The starting design was a 94-residue minibinder directed at a HIT family protein from the Terrabacteria group, whose sequence here may cover only one domain.

Target: MPQEVLAGSGVIVPKAHRETLFDLTPEEWQDTYALLQKVKALLDDQLAPDGYNVGWNSGKVAGQHIAHAHLHVIPRFADEPYAGKGIRHWLKQPENRRPGLC

Starting design: EKIRLIVNDKDEKNVLLELTLTKERENGKIIYGVKTSRYDTKTKEEKILFEKEISKEEFEKLKKAIRSGNFPDSLFEKYFNEPPKGPKLGVIII

Predicted starting complex, target first:
Amino acid sequence: MPQEVLAGSGVIVPKAHRETLFDLTPEEWQDTYALLQKVKALLDDQLAPDGYNVGWNSGKVAGQHIAHAHLHVIPRFADEPYAGKGIRHWLKQPENRRPGLC
Amino acid sequence: EKIRLIVNDKDEKNVLLELTLTKERENGKIIYGVKTSRYDTKTKEEKILFEKEISKEEFEKLKKAIRSGNFPDSLFEKYFNEPPKGPKLGVIII
Repeated sequence: MPQEVLAGSGVIVPKAHRETLFDLTPEEWQDTYALLQKVKALLDDQLAPDGYNVGWNSGKVAGQHIAHAHLHVIPRFADEPYAGKGIRHWLKQPENRRPGLC
Repeated sequence: EKIRLIVNDKDEKNVLLELTLTKERENGKIIYGVKTSRYDTKTKEEKILFEKEISKEEFEKLKKAIRSGNFPDSLFEKYFNEPPKGPKLGVIII
């Protein structure tokens, strides 16, 4: 069975229904921060990653497939073929140029 | 196949509660399991709270709940043996 790409990645979600991060209450925001720190400690212990991508997809056009806020936590490793490439690298490819703004 | 739900414990700043779902092939048979544990991020100690083989039906029910981000209090009580503490749910999928 093939290994999962981006092994150890996951999401942090609020318990209450919030469509995007912009709908989180201040308390939910504080709780998200606290849980992120705990999750990092867990992943550091279990996987010893070399870095992290952390981010939100808000809205369908940004890749949000479920209408409930997701904070992605993605451990990264120096031996990845794409090590050193962040999330902006993939979005700024020339193929992603908007057709109407030449 | 392994799916993990990680839950914040607001009463203990260094503690995570975790539920792990597994689906494994063993000698041509598919085995479904659930395990819950308590992880202390400071001491790095894990304590298993619950571990049981479950049906395919229960596995799919739990998987759906985890992936939707809608993990009802009744399931939380069943698998963690504690009343809900009002946590924010975290999901880590491996």

The binder sat across a helix and a strand of the target. Its N-terminal strands and nearby residues lay along the helix, around target Lys38 and Leu42, while its C-terminal strand paired with target Val11 and Val13. All structures and effects described here came from computation, not from experimental measurement. Each candidate carried one swap in the binder and was compared with the parent sequence, the best design up to that point.

## Candidate 1: Leu16Lys

Leu16, on the binder's second strand, rested against target Lys38 and Leu42. Lysine here was predicted to weaken binding, and the swap was dropped. The complex could no longer be modelled with confidence. A positive charge probably suited neither the nonpolar Leu42 nor the like-charged Lys38.

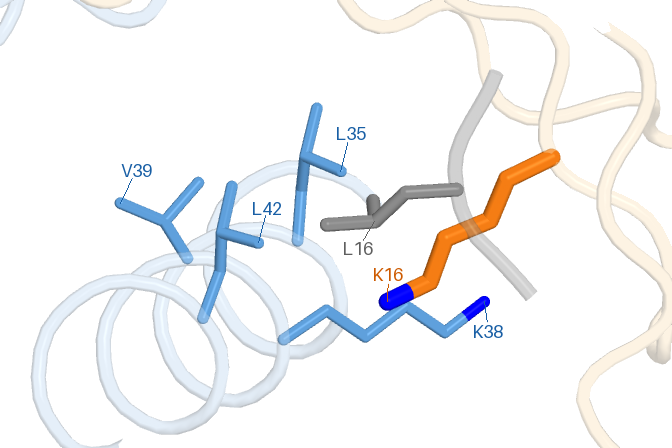
Leu16Lys near target Leu35, Lys38, Val39 and Leu42, with the old side chain gray, the new one orange and target residues blue. Only one of the repeated predictions is pictured each time, with dashes for its possible hydrogen bonds; the description keeps to bonds found in a majority of the models.

## Candidate 2: Asn14Lys

The binder's loop residue Asn14 only grazed target Lys38. The swap to lysine was predicted to weaken binding and was not kept. No reliable binding arrangement emerged, so contacts could not explain the result, though extra positive charge near Lys38 may have been unfavorable.

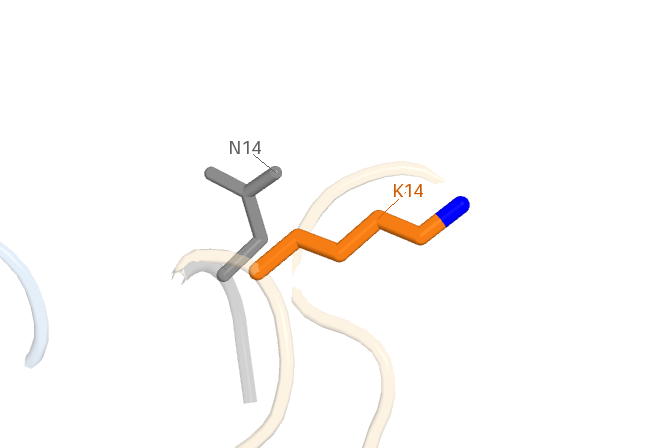
Leu16's neighboring loop with the swap Asn14Lys, where no target residue is close enough to be drawn.

## Candidate 3: Leu89Phe

Leu89, in the binder's C-terminal strand, touched target Val13 and paired with it through the backbone. Phenylalanine left predicted binding about the same, so leucine stayed. The new residue reached target Ile12, Val13, Pro14, Glu28 and Asp31 but lost the backbone hydrogen bond. Wider contact may simply have offset poorer strand pairing.

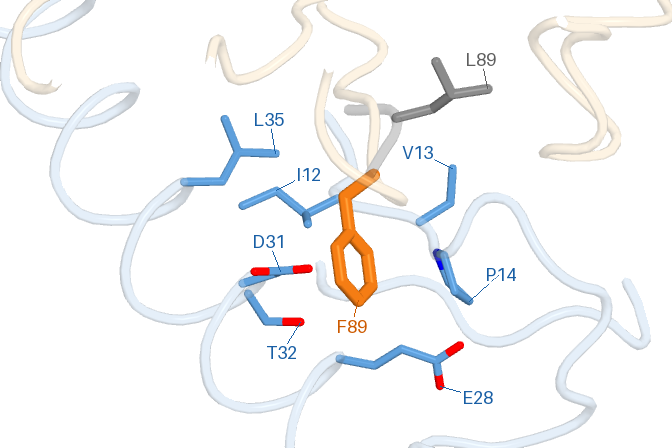
Leu89Phe with target Ile12, Val13, Pro14, Glu28 and Asp31.

## Candidate 4: Leu16Trp

This swap put the largest aromatic side chain where the binder's Leu16 met target Lys38 and Leu42. It was predicted to weaken binding and was discarded. The binder's placement became uncertain. Tryptophan is hydrophobic, but its rigid rings may not have fitted against the helix.

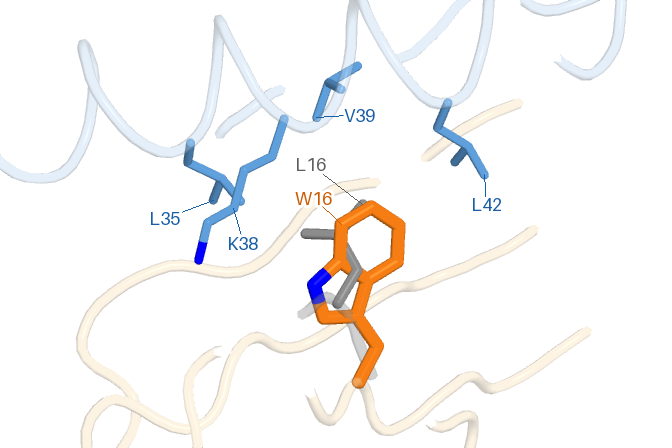
Leu16Trp beside target Leu35, Lys38, Val39 and Leu42.

## Candidate 5: Ile92Leu

Ile92, further along the binder's C-terminal strand, brushed target Ser9, Gly10 and Val11. Exchanging it for its isomer made little difference to predicted binding, and the parent sequence stood. Leu92 formed backbone hydrogen bonds with target Gly10 and Val11, but these brought no evident benefit.

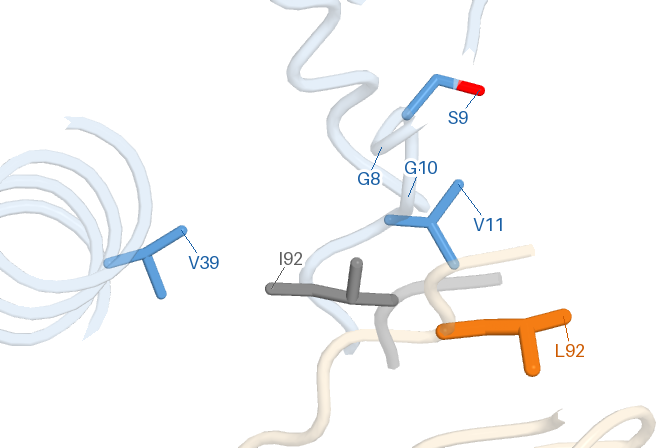
Ile92Leu near target Gly8, Ser9, Gly10, Val11 and Val39.

## Candidate 6: Gly69Asn

Gly69 lay in a binder loop and had no consistent contact with the target. Asparagine was predicted to strengthen binding, and this candidate became the parent sequence.

Asn69 leaned on target Val13 and hydrogen-bonded to His68 and the backbone of Pro14. An amide can both donate and accept hydrogen bonds, which probably suited these polar partners. The gain came even though binder Lys13 lost its hydrogen bond to target Lys38, and binder Asp73 its salt bridge to target Lys15.

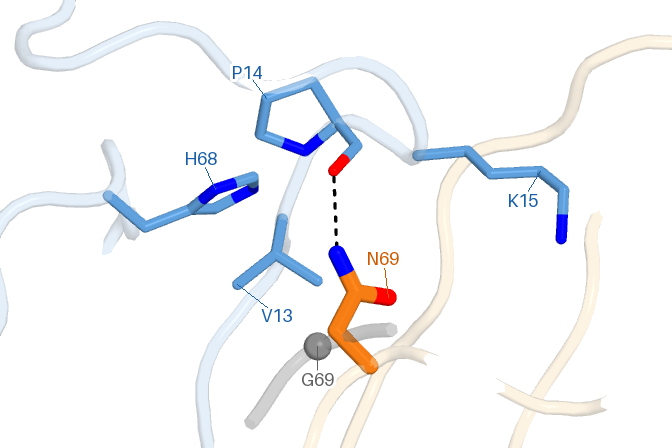
Gly69Asn with target Val13, Pro14, Lys15 and His68.

## Candidate 7: Thr41Val

The binder's loop residue Thr41 sat against target Lys38 and Ala41. With valine, predicted binding was essentially unchanged, and threonine was retained. Val41 touched the same residues, and modest contact gains elsewhere did not alter the outcome. The side chains are similar in shape, suggesting that the hydroxyl mattered little.

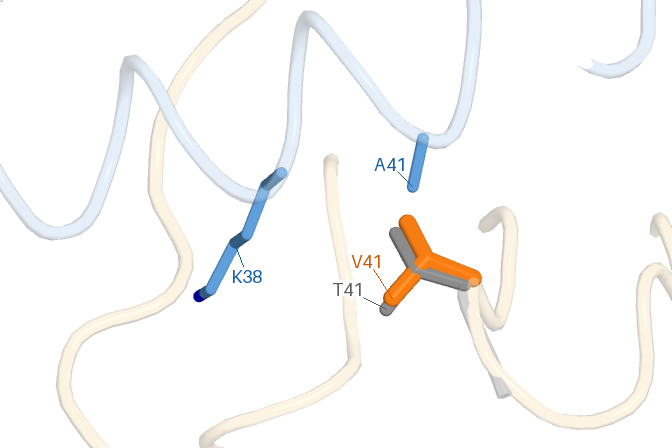
Thr41Val against target Lys38 and Ala41.

## Candidate 8: Lys10Ala

Lys10, in the binder's first loop, formed salt bridges with target Glu27 and Asp31. Trimming it to alanine was predicted to weaken binding, so lysine stayed. Ala10 made no lasting contact, and the hydrogen bonding of neighboring binder residues to target Lys38 shifted. The likely cost was the loss of a long, positive side chain facing an acidic patch.

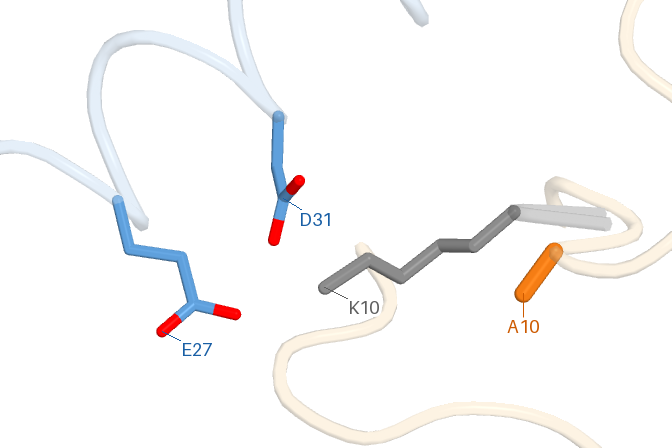
Lys10Ala opposite target Glu27 and Asp31.

## Candidate 9: Lys88Leu

Lys88, in the loop leading into the binder's last strand, made only glancing contact with target Lys15. Leucine was predicted to strengthen binding and joined Asn69 in the parent sequence.

Leu88 nestled against target Pro14, Asp31, Thr32 and Leu35, between the strand and the helix. The backbones of binder Gly86 and Pro87 also gained hydrogen bonds to target Lys15. Filling this partly nonpolar space probably anchored the loop, and removing a positive charge near Lys15 may have helped.

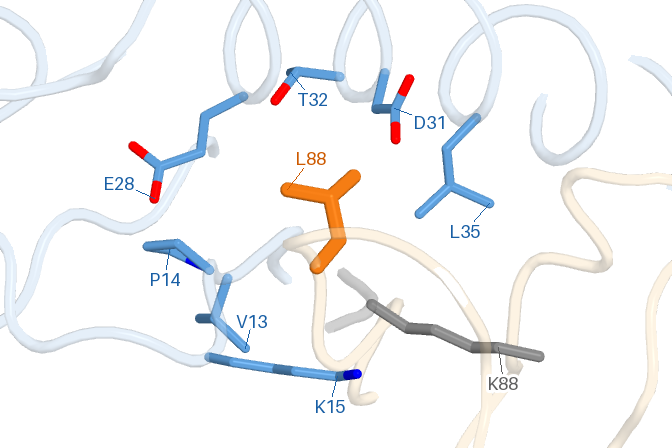
Lys88Leu among target Pro14, Lys15, Asp31, Thr32 and Leu35.

## Candidate 10: Leu89Pro

Proline replaced the binder's Leu89, which had side-chain contact and backbone pairing with target Val13. Predicted binding weakened sharply, and the swap was rejected. Pro89 touched only target Asp31, and binder Gly86 and Pro87 lost their bonds to target Lys15. Phenylalanine had given up the Val13 pairing without penalty, so proline probably did wider damage, its constrained backbone distorting the entry to the strand.

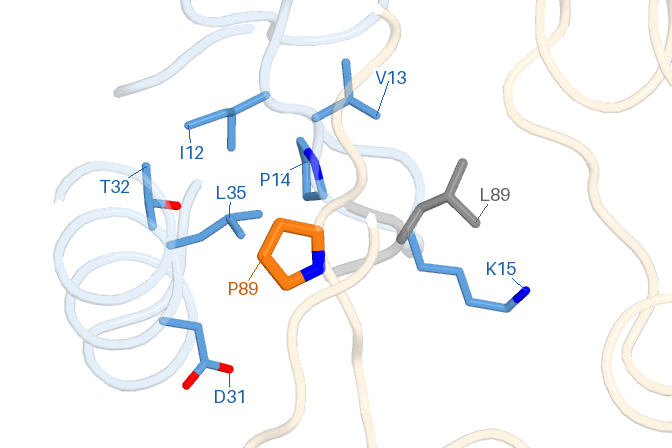
Leu89Pro near target Val13, Pro14, Lys15 and Asp31.

## Candidate 11: Gly90Phe

Gly90, in the same binder strand, shared a backbone hydrogen bond with target Val13. Adding a phenyl ring was predicted to weaken binding, and glycine was kept. Phe90 lost that bond and merely skimmed target Val11, Ile12 and Leu35. Binder Ile93 also came away from target Ser9, suggesting that the bulk kept the strand from lying close.

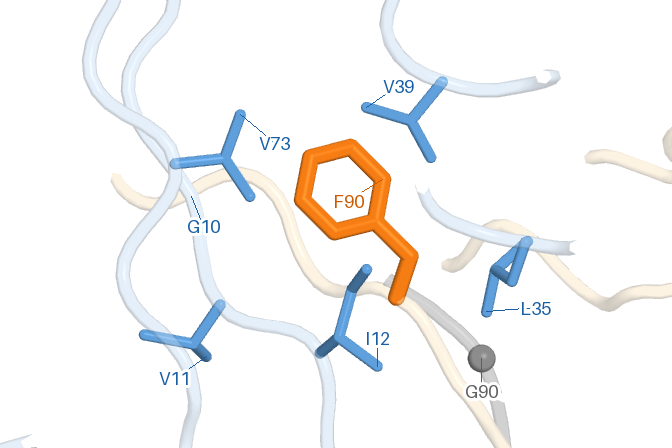
Gly90Phe beside target Val11, Ile12 and Leu35.

## Candidate 12: Asn69Ser

In the parent sequence, binder Asn69 touched target His68 and hydrogen-bonded to it and to the Pro14 backbone. Serine was predicted to weaken binding and was not adopted. Ser69 lost those bonds and only brushed target Val13, while several contacts around the binder's last strand disappeared. Although polar, serine was probably too short to reach asparagine's partners.

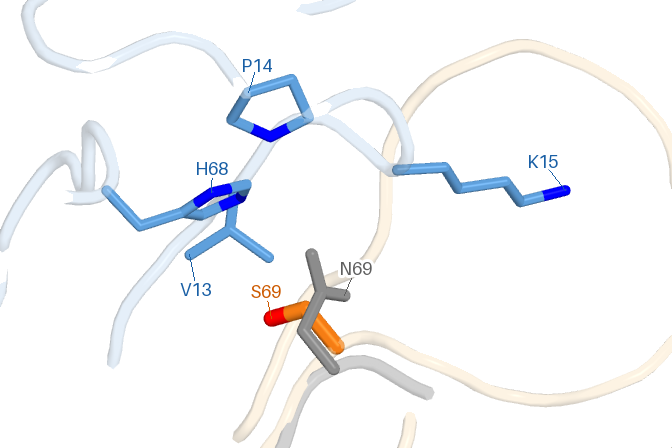
Asn69Ser with target Val13, Pro14, Lys15 and His68.

## Candidate 13: Pro87Ser

The binder's loop residue Pro87 lay against target Glu27, Glu28 and Asp31, with a backbone hydrogen bond to Lys15. The swap to serine was predicted to weaken binding greatly, so proline remained. Ser87 kept the Lys15 bond and added hydrogen bonds to Asp31. These apparently could not replace the ring's snug fit or its stiffening of the loop.

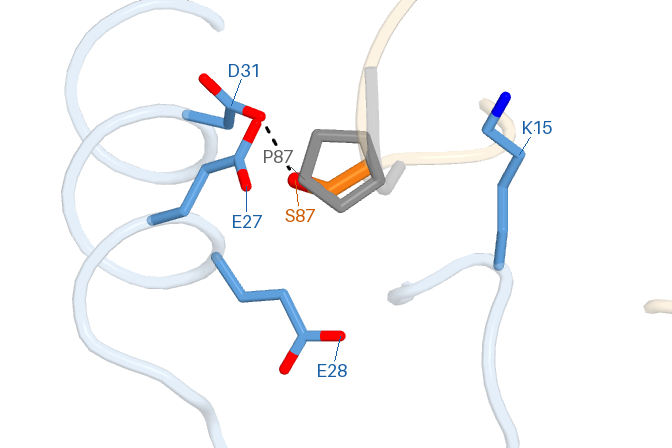
Pro87Ser near target Lys15, Glu27, Glu28 and Asp31.

## Candidate 14: Pro87Ala

Alanine offered a small nonpolar alternative to binder Pro87, whose ring met target Glu27, Glu28 and Asp31. This candidate was predicted to weaken binding and was set aside. Ala87 bonded through its backbone to target Lys15 and Asp31. Further on, the binder strand lost its hold on target Val13 and gained pairing with Val11 and Ser9, suggesting that proline had helped position it.

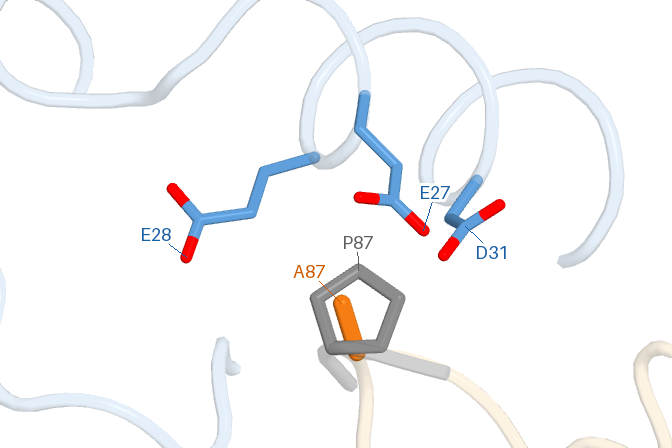
Pro87Ala facing target Glu27, Glu28 and Asp31.

## Candidate 15: Pro87Lys

This swap introduced a positive charge where binder Pro87 contacted the acidic target residues Glu27, Glu28 and Asp31. A large weakening of binding was predicted, and the parent sequence was unchanged. Lys87 kept the backbone bond to target Lys15 and touched Glu27, but formed no salt bridge. Binder Leu88 and Leu89 lost contact with target Leu35 and Val13, respectively. Proline's shape seemed to matter more here than complementary charge.

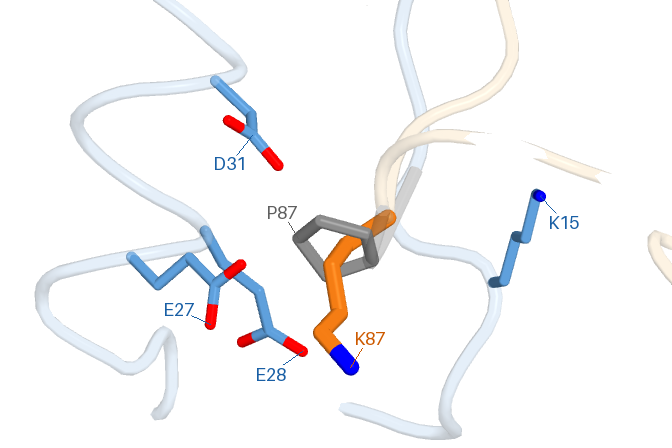
Pro87Lys with target Lys15, Glu27, Glu28 and Asp31.

## Candidate 16: Leu16Phe

Binder Leu16 by now touched target Val39 as well as Lys38 and Leu42. Phenylalanine was predicted to weaken binding markedly and was not carried forward. Phe16 still met Lys38 and Leu42 but missed Val39, and binder Ile6 lost contact with target Leu42. The flat ring probably fitted the helix less well than branched leucine and disturbed its neighbors.

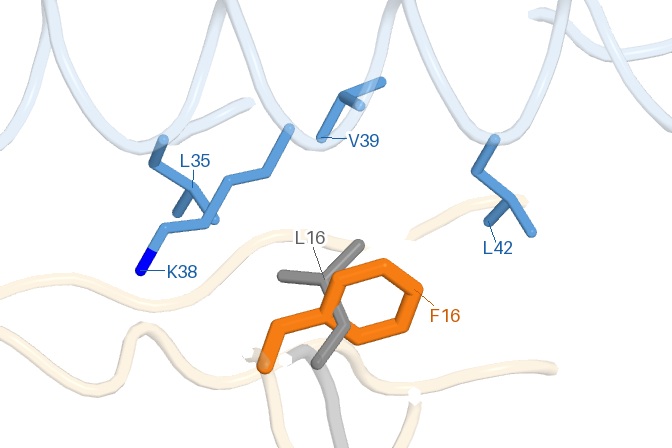
Leu16Phe against target Leu35, Lys38, Val39 and Leu42.

## Candidate 17: Leu16Gln

Glutamine, uncharged and close to leucine in size, took binder Leu16's place against target Lys38, Val39 and Leu42. Binding was predicted to weaken greatly, and leucine stayed. No dependable model of the complex resulted. Together with the lysine and aromatic swaps, this suggested that the position needed both leucine's nonpolar character and its shape.

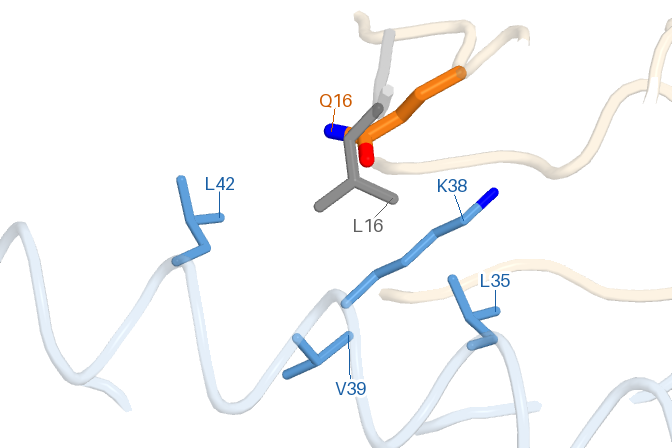
Leu16Gln near target Leu35, Lys38, Val39 and Leu42.

## Candidate 18: Val91Met

Val91, in the binder's C-terminal strand, contacted target Ile12, Leu35 and Val39. Methionine was predicted to strengthen binding, and the swap was kept. Met91 retained Ile12 and Val39, gave up Leu35, and reached target Gly10, Val11 and Val73. Its longer, flexible side chain probably filled this hydrophobic recess more completely.

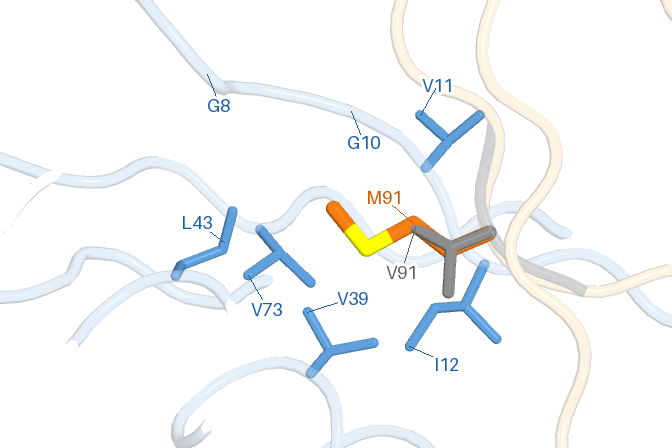
Val91Met among target Gly10, Val11, Ile12, Val39 and Val73.

## The resulting design

The best design carried Gly69Asn/Lys88Leu/Val91Met. It was predicted to bind far more strongly than the starting design, and its interface was modelled with confidence.

Final design: EKIRLIVNDKDEKNVLLELTLTKERENGKIIYGVKTSRYDTKTKEEKILFEKEISKEEFEKLKKAIRSNNFPDSLFEKYFNEPPKGPLLGMIII

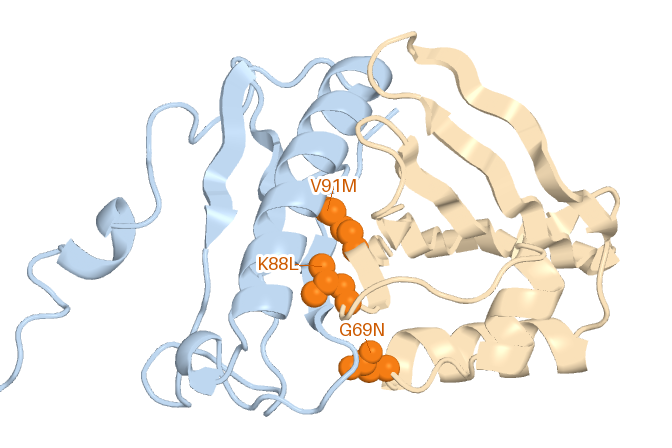
The whole final complex, with the target pale blue, the binder pale orange and the side chains that differ from the start as orange spheres.

## What this target wants

The predictions favored a binder that held both the target's helix and its exposed strand. On the helix side, they favored leucine at binder position 16, against target Lys38 and Leu42, and a positive side chain at 10, facing target Glu27 and Asp31. Binder Arg4, Asn8 and Tyr39 also hydrogen-bonded to this helix, though they were never varied.

On the strand side, they favored backbone pairing with target Val11 and Val13, with proline at binder position 87 to shape the approach and glycine at 90 to allow a close fit. Nonpolar side chains of suitable reach filled the space alongside: leucine at 88 and methionine at 91. At 69, asparagine supplied an amide that reached target Pro14 and His68.

Conservative changes at binder positions 41 and 92 were tolerated, as was phenylalanine at 89. The predictions argued against polar or aromatic residues at 16, lysine at 14, shorter side chains at 10 or 69, proline at 89, bulk at 90, and giving up Pro87, even for new hydrogen bonds or a complementary charge.